Fitting a minibinder to a cupin

A tyrosine, with its broad ring and polar tip, sits on a strand of our target, a cupin from Chloroflexota. Around it, hydrophobic side chains mingle with polar and charged ones. Every structure and outcome described here is a computational prediction, and none is a measurement.

Target sequence: MPRGDEPLGEVATDVLFENDKVKIWNLIVNPGETSDWHMHGRDYVTIVVEGAGLKVEFDDGRVEDSPSSVGTYRYHGEHQIHRVHNDRETRYVNVLVELKES

Starting binder, a 94-residue minibinder: PDPEERLAAALRALRDAQGDEEVEAEAEAEDEEDENGDPNGSSGLAALLALLQMIVAILADNAPDNPQQRVVMRALRAFIAILERRIRRRRRRT

The two are predicted to dock like this:
């Protein structure tokens, strides 16, 4: 189902570190949990430290499965409004690093 | 160079090693080898290792100490150990 007019939330759960070049976040998604809708305004890298992946839902209602394991890393250079859902039985945790000069 | 500039440079190097497509690193590769021609071979793993080591150093020195951060730090250090072992295996075979 497409996103309506719901407000955008933050890109992750907790800020772990920030300076003028990078911002480092912790994302935590418990089993059955869905994140807020968000949009990344910067390029970023995710590094999975717990879990087995997420479902990714886009603004137009399209849903993709994004499986992962501990150690999966991805660079993200294209940005769309999306949210994530953990349909697995274990907690998902990653470290998310934003590049401010991107 | 200051640590934050080195971190930003490592992130750009990781981007360049991945190209336009996402790359998944295996956490449990005990007997598999990268095939010839893989652009994410040992240079991609070394860039990721450098990034993770810098993230851990920055978080250890600057972030609040709480139970959640301790769990994240433990996981990152364990992943770093896995990557170091994988890089040593590749270098011995090259």
């Amino acid at each position: 189902m497409p996103r309506g007019d719901e407000p955008l939330g933050e890109v992750a759960t907790d800020v772990l570190f920030e300076n003028d070049k990078v911002k480092i976040w912790n994302l935590i998604v418990n089993p059955g949990e869905t994140s807020d809708w968000h949009m990344h305004g910067r390029d970023y890298v995710t590094i999975v430290v717990e879990g087995a992946g997420l479902k990714v839902e886009f603004d137009d209602g399209r849903v993709e499965d994004s499986p992962s394991s501990v150690g999966t890393y991805r660079y993200h250079g294209e940005h769309q409004i999306h949210r994530v859902h953990n349909d697995r039985e274990t907690r998902y945790v990653n470290v998310l690093v934003e590049l401010k000069e991107s | 160079p200051d640590p934050e500039e080195r971190l930003a440079a490592a992130l750009r190097a990781l981007r360049d090693a991945q190209g336009d497509e996402e790359v998944e690193a295996e956490a449990e590769a005990e007997d598999e080898e990268d095939e010839n021609g893989d652009p994410n071979g040992s240079s991609g793993l070394a860039a990721l290792l450098a990034l993770l080591q810098m993230i851990v150093a920055i978080l250890a020195d600057n972030a609040p100490d709480n139970p959640q951060q301790r769990v994240v730090m433990r996981a990152l250090r364990a992943f770093i150990a896995i990557l170091e072992r994988r890089i040593r295996r590749r270098r011995r075979r090259t």

The starting design has no reliably predicted position on the target, and it is our first running best. Substitutions are always in the binder, and target residues are marked as such.

1. Problem: E5W+L51Q puts a large ring in helix 1 and an amide in helix 2, where neither old residue has a known contact. Is the predicted effect beneficial, detrimental or neutral? Solution: Detrimental. The variant finds no settled pose, so contacts cannot tell us why.

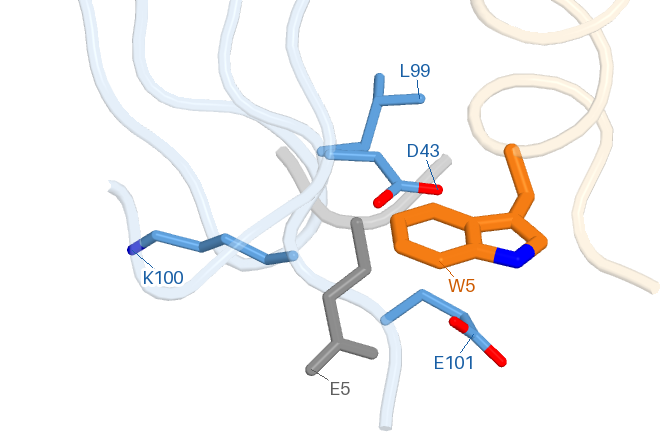
E5W near target D43, L99 and E101, with the old binder overlaid on the new pose: old side chain gray, new one orange, target residues blue. Dashes in these pictures mark polar contacts in a single prediction; only those that persist from model to model count as bonds in the text.

2. Problem: L11K+L45M replaces leucines in helices 1 and 2, neither with an established partner. Does it undermine the running best? Solution: Yes, predicted binding is worse. Placement stays uncertain, though a charge at 11 may spoil a hydrophobic helix face.

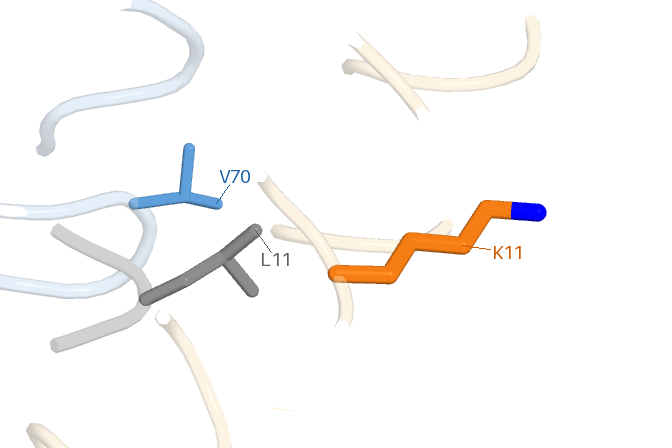
L11K near target V70, with the old binder overlaid on the new pose.

3. Problem: E4Q+L7F removes a charge and adds a ring in helix 1, whose contacts are still undefined. Is it worth pursuing? Solution: No, it is predicted to bind worse. With no dependable pose, the cause stays open.

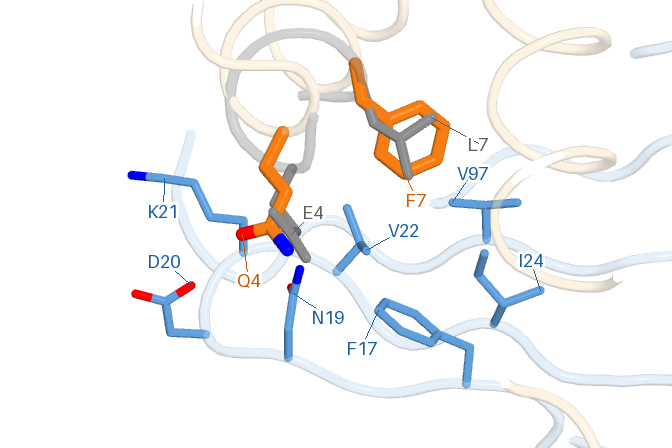
E4Q+L7F with target F17, N19, V22, I24 and V97.

4. Problem: I58M+V72F alters hydrophobic residues in helices 2 and 3, neither yet reliably placed. Is the binder likely to get stickier? Solution: No, predicted binding is about unchanged. M58 rests against target F17, and F72 against target L16, N26, V93 and V95. These contacts bring no net gain, and the starting design stays.

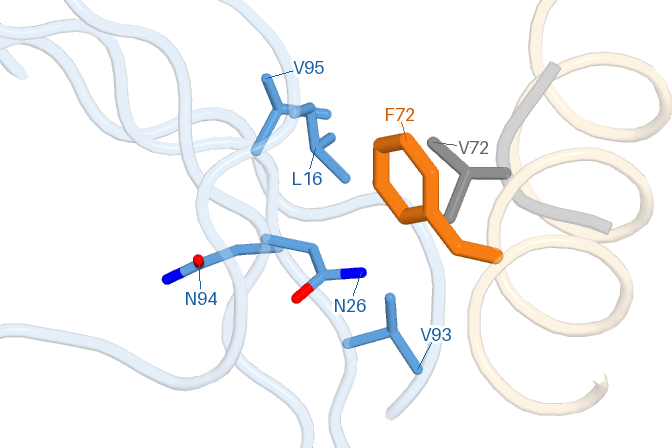
V72F with target L16, N26, V93 and V95.

5. Problem: E4I+L7Q makes position 4 hydrophobic and position 7 polar, again without known contacts to lose. Is that bad news for binding? Solution: Yes, the prediction worsens. No clear pose emerges to separate the two effects.

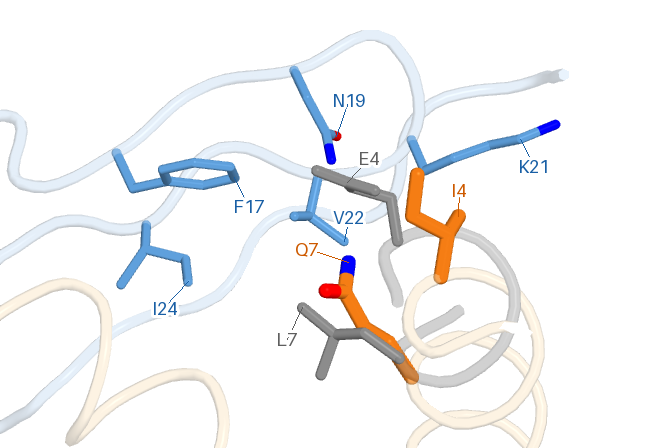
E4I+L7Q with target F17, N19, K21, V22 and I24.

6. Problem: R15Y+L76W adds aromatic rings to helices 1 and 3, at positions with no assigned partners. Can it be regarded as beneficial? Solution: No, it is predicted to be detrimental. The binder remains unplaced, leaving the loss unexplained.

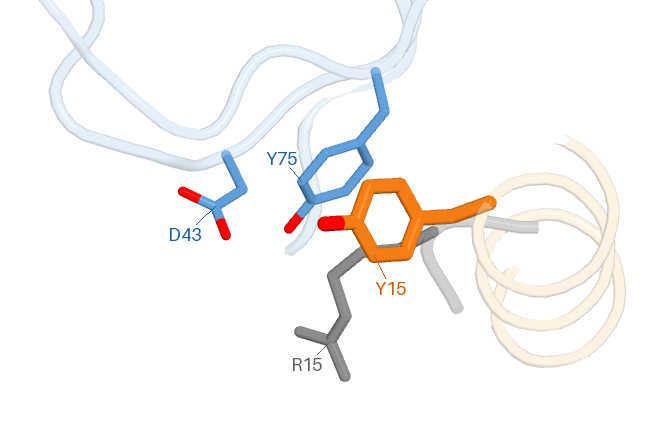
R15Y with target D43 and Y75.

7. Problem: E5D+L52R shortens an acid in helix 1 and charges helix 2, with the old contacts unknown. Is it beneficial, detrimental or neutral? Solution: Detrimental, by prediction. There is still no trustworthy pose, but arginine may be awkward in this leucine-rich helix.

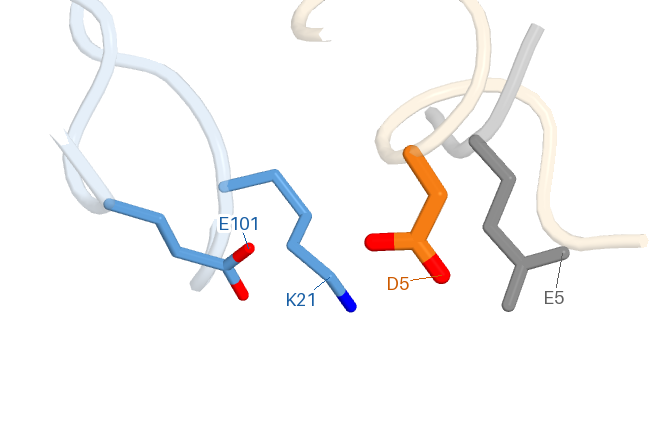
E5D with target K21 and E101.

8. Problem: E5D+E22D shortens glutamates in helix 1 and the following loop, neither with a defined contact. Does it undermine the running best? Solution: No, predicted binding improves, and this becomes the running best. D5 forms a salt bridge with target K21, while D22 touches target H76. Shorter acids may hold their charges more steadily. Since E5D also appears in variant 7, its companion evidently matters.

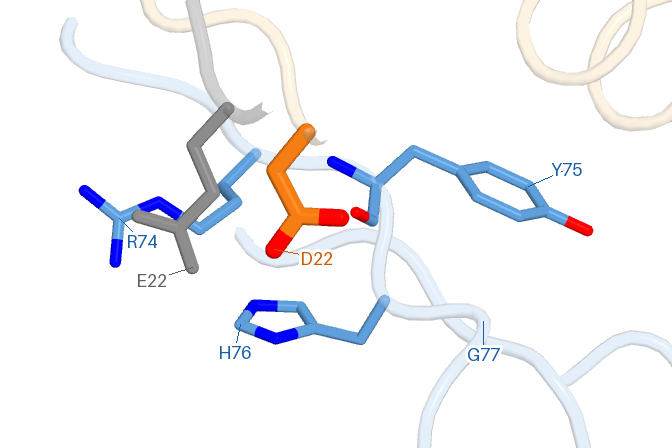
E22D with target R74, Y75 and H76.

9. Problem: R12K+L48S changes R12, which lies against target L99, and L48, which meets target Y73, our opening tyrosine. Is it worth pursuing? Solution: Not for binding, which is predicted to stay about level. K12 and S48 keep the same partners, suggesting that neither original side chain is essential here. The running best stays.

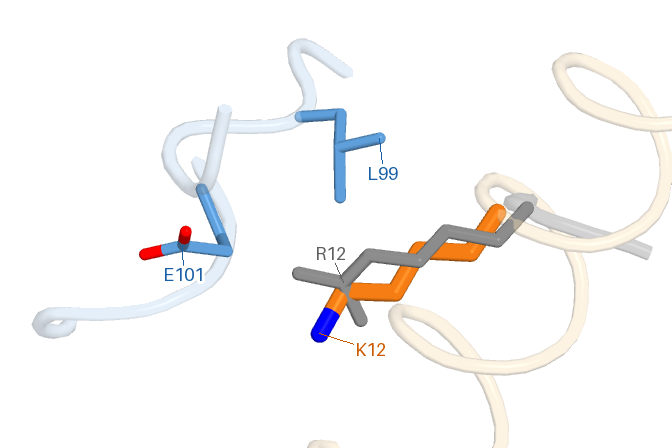
R12K with target L99 and E101.

10. Problem: In the loop, E24 touches target T72 and forms a salt bridge with target R74. In helix 2, I58 contacts target F17 and I24. Is E24F+I58F likely to be stickier? Solution: No, likely less sticky, and the predicted pose becomes unreliable. Phenylalanine cannot keep the salt bridge, and a rigid ring may fit poorly at 58, where flexible methionine was tolerated.

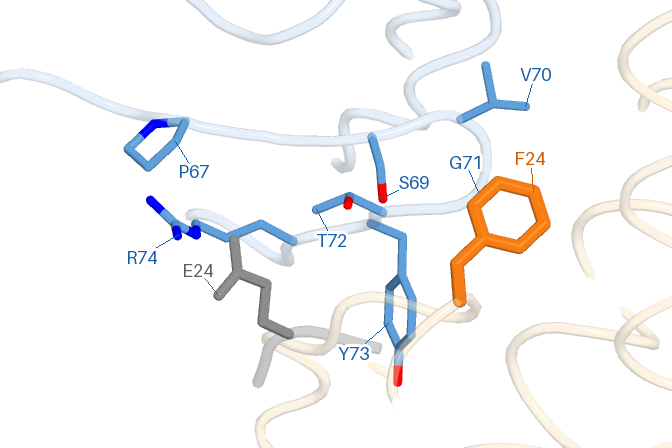
E24F near target T72, Y73 and R74, with the variant overlaid on the earlier pose.

11. Problem: R15 leans on target Y75, and loop residue E26 grazes target G71 and T72. Is R15N+E26N bad news? Solution: Yes, predicted binding weakens and the pose loses definition. Asparagine may be too short to replace arginine against the ring, though either substitution could be responsible.

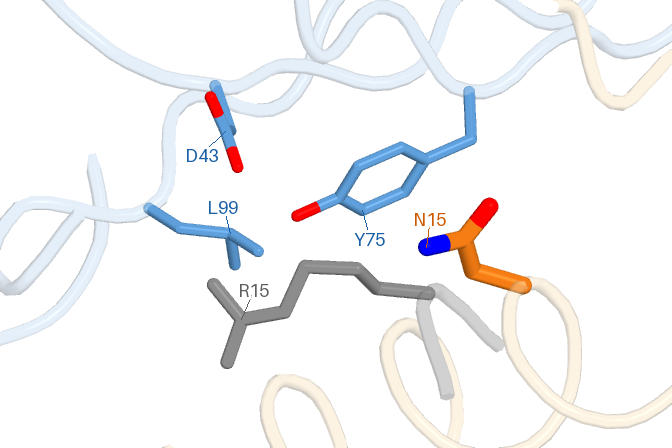
R15N with target D43, Y75 and L99.

12. Problem: A27V+L48F enlarges loop residue A27, which touches target G71, and helix 2 residue L48, which touches target Y73. Can it be regarded as beneficial? Solution: Yes, the predicted gain is large, giving a new running best. V27 makes a backbone-to-backbone hydrogen bond with target G71 and reaches target Y73. F48 lies against target I47 and Y73, and E26 gains hydrogen bonds to target S69 and T72. Valine favors an extended backbone, so it may help the loop pair with the strand while phenylalanine covers the neighboring surface. The credit belongs to the pair.

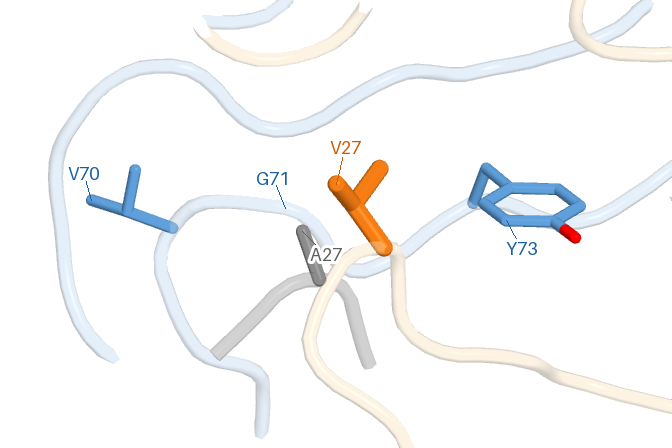
A27V with target V70, G71 and Y73.

13. Problem: E30N+F79E changes a loop acid with no lasting target contact and a helix 3 ring covering target I47, V70 and G71. Is it beneficial, detrimental or neutral? Solution: Strongly detrimental in the prediction. N30 stays out of contact, and E79 keeps only target G71. Trading a ring for a charge on this hydrophobic patch is the likelier cause.

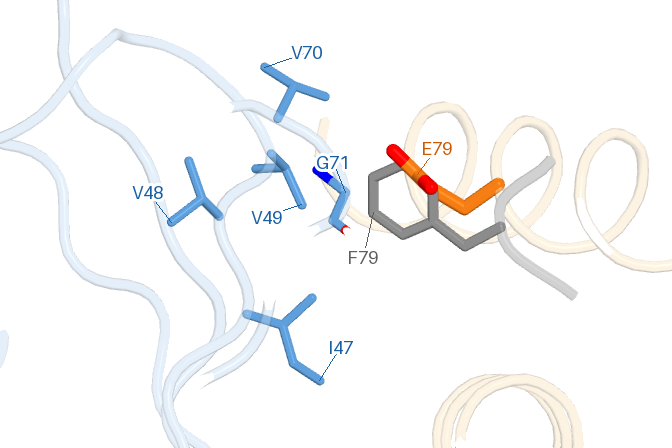
F79E with target I47, V49, V70 and G71.

14. Problem: V27 bonds to the backbone of target G71 and touches target Y73, while V72 skims target N26, V49, V93 and V95. Does V27W+V72Y undermine the running best? Solution: Yes, predicted binding falls. W27 still touches target G71 but loses the bond and the tyrosine contact. Y72 lies against target L16, N26 and V95. A ring at 72 was tolerated in variant 4, so tryptophan disturbing the loop is a plausible explanation.

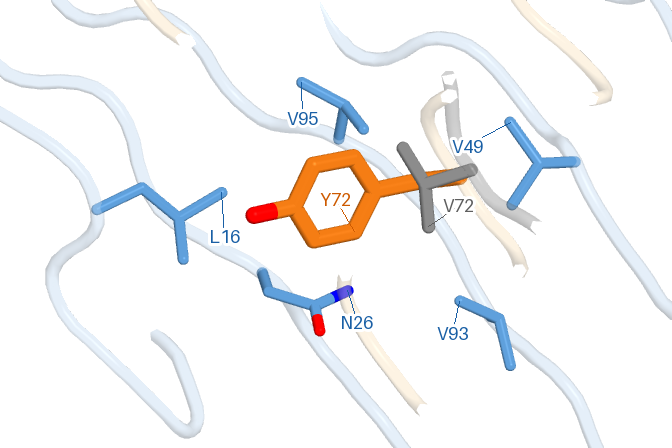
V72Y with target L16, N26, V49, V93 and V95.

15. Problem: E26 hydrogen-bonds to target S69 and T72. In helix 3, Q69 touches target L16 and hydrogen-bonds to target N26. Is E26K+Q69H worth pursuing? Solution: Not for binding, which is predicted to be much the same. K26 only brushes the target from S69 to Y73, and H69 has no persistent partner. The lost bonds seem dispensable, or are offset by new contacts from L14 and D22. The running best stands.

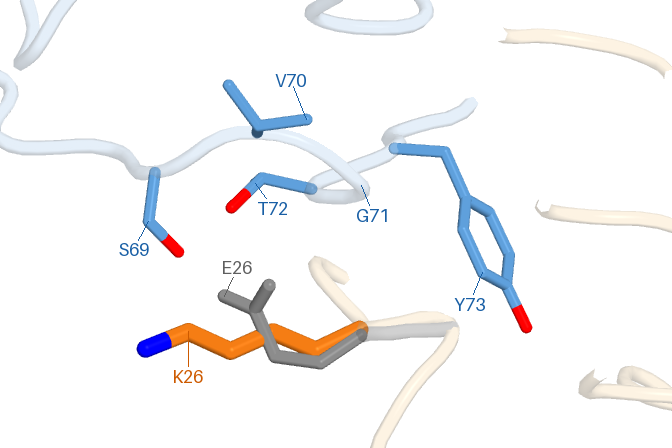
E26K with target S69, G71, T72 and Y73.

16. Problem: E26Q+N62I neutralizes E26, the partner of target S69 and T72, and makes N62, beside target F17, hydrophobic. Is it likely to be stickier? Solution: No, predicted binding holds about steady, and neither substitution is kept. Q26 bonds to target S69, T72 and the V70 backbone, while I62 still meets target F17. Position 26 apparently needs no negative charge.

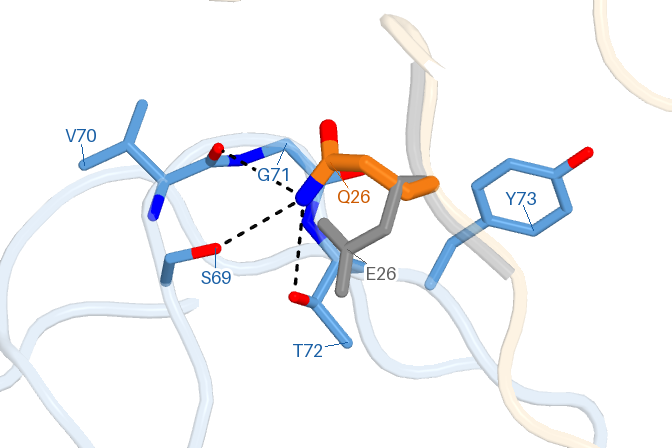
E26Q with target S69, V70, G71 and T72.

17. Problem: L7 nestles against target V22, I24 and V97, and E26 bonds to target S69 and T72. Is L7K+E26K bad news? Solution: Yes, predicted binding is far worse, with no reliable pose. E26K was tolerated in variant 15, which points toward the charge at 7, where lysine would face a hydrophobic patch.

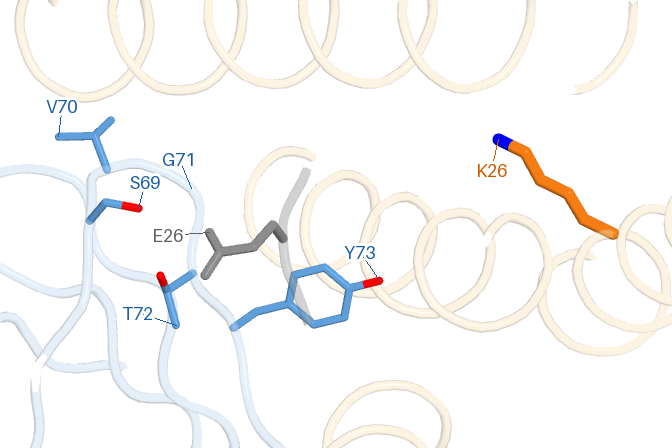
E26K near target S69, G71 and T72, with the variant overlaid on the earlier pose.

The overall best is variant 12, carrying E5D+E22D+A27V+L48F. It has a confidently modelled interface and is predicted to bind far better than the start.

Final sequence: PDPEDRLAAALRALRDAQGDEDVEAEVEAEDEEDENGDPNGSSGLAAFLALLQMIVAILADNAPDNPQQRVVMRALRAFIAILERRIRRRRRRT

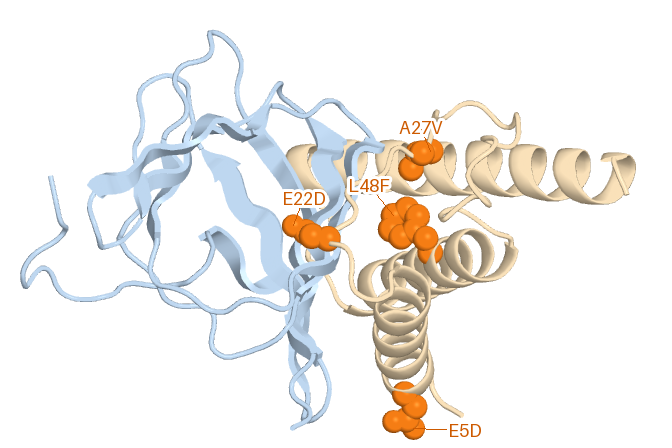
The final complex, with the target pale blue, the binder pale orange and side chains that differ from the start as orange spheres.

So what does this target want? The predictions favor hydrophobic cover for its strands: binder L7 against target V22, I24 and V97, L11 against target V45, Y75 and L99, I58 against target F17 and I24, and F79 against target I47, V70 and G71. Around target Y73, they favor a ring at binder 48 together with a compact, branched valine at 27, in a loop that pairs with the target's backbone through A25 and V27.

Binder acids suit the nearby positive charges in the model, with D5 meeting target K21, and D22 and E24 meeting target R74. Binder positions 12, 26, 62 and 69 look more forgiving. The predictions argue most strongly against charges at 7 and 79, and also against tryptophan at 27 and losing the acid at 24. Because every variant changes two residues, these preferences for single positions remain inferences.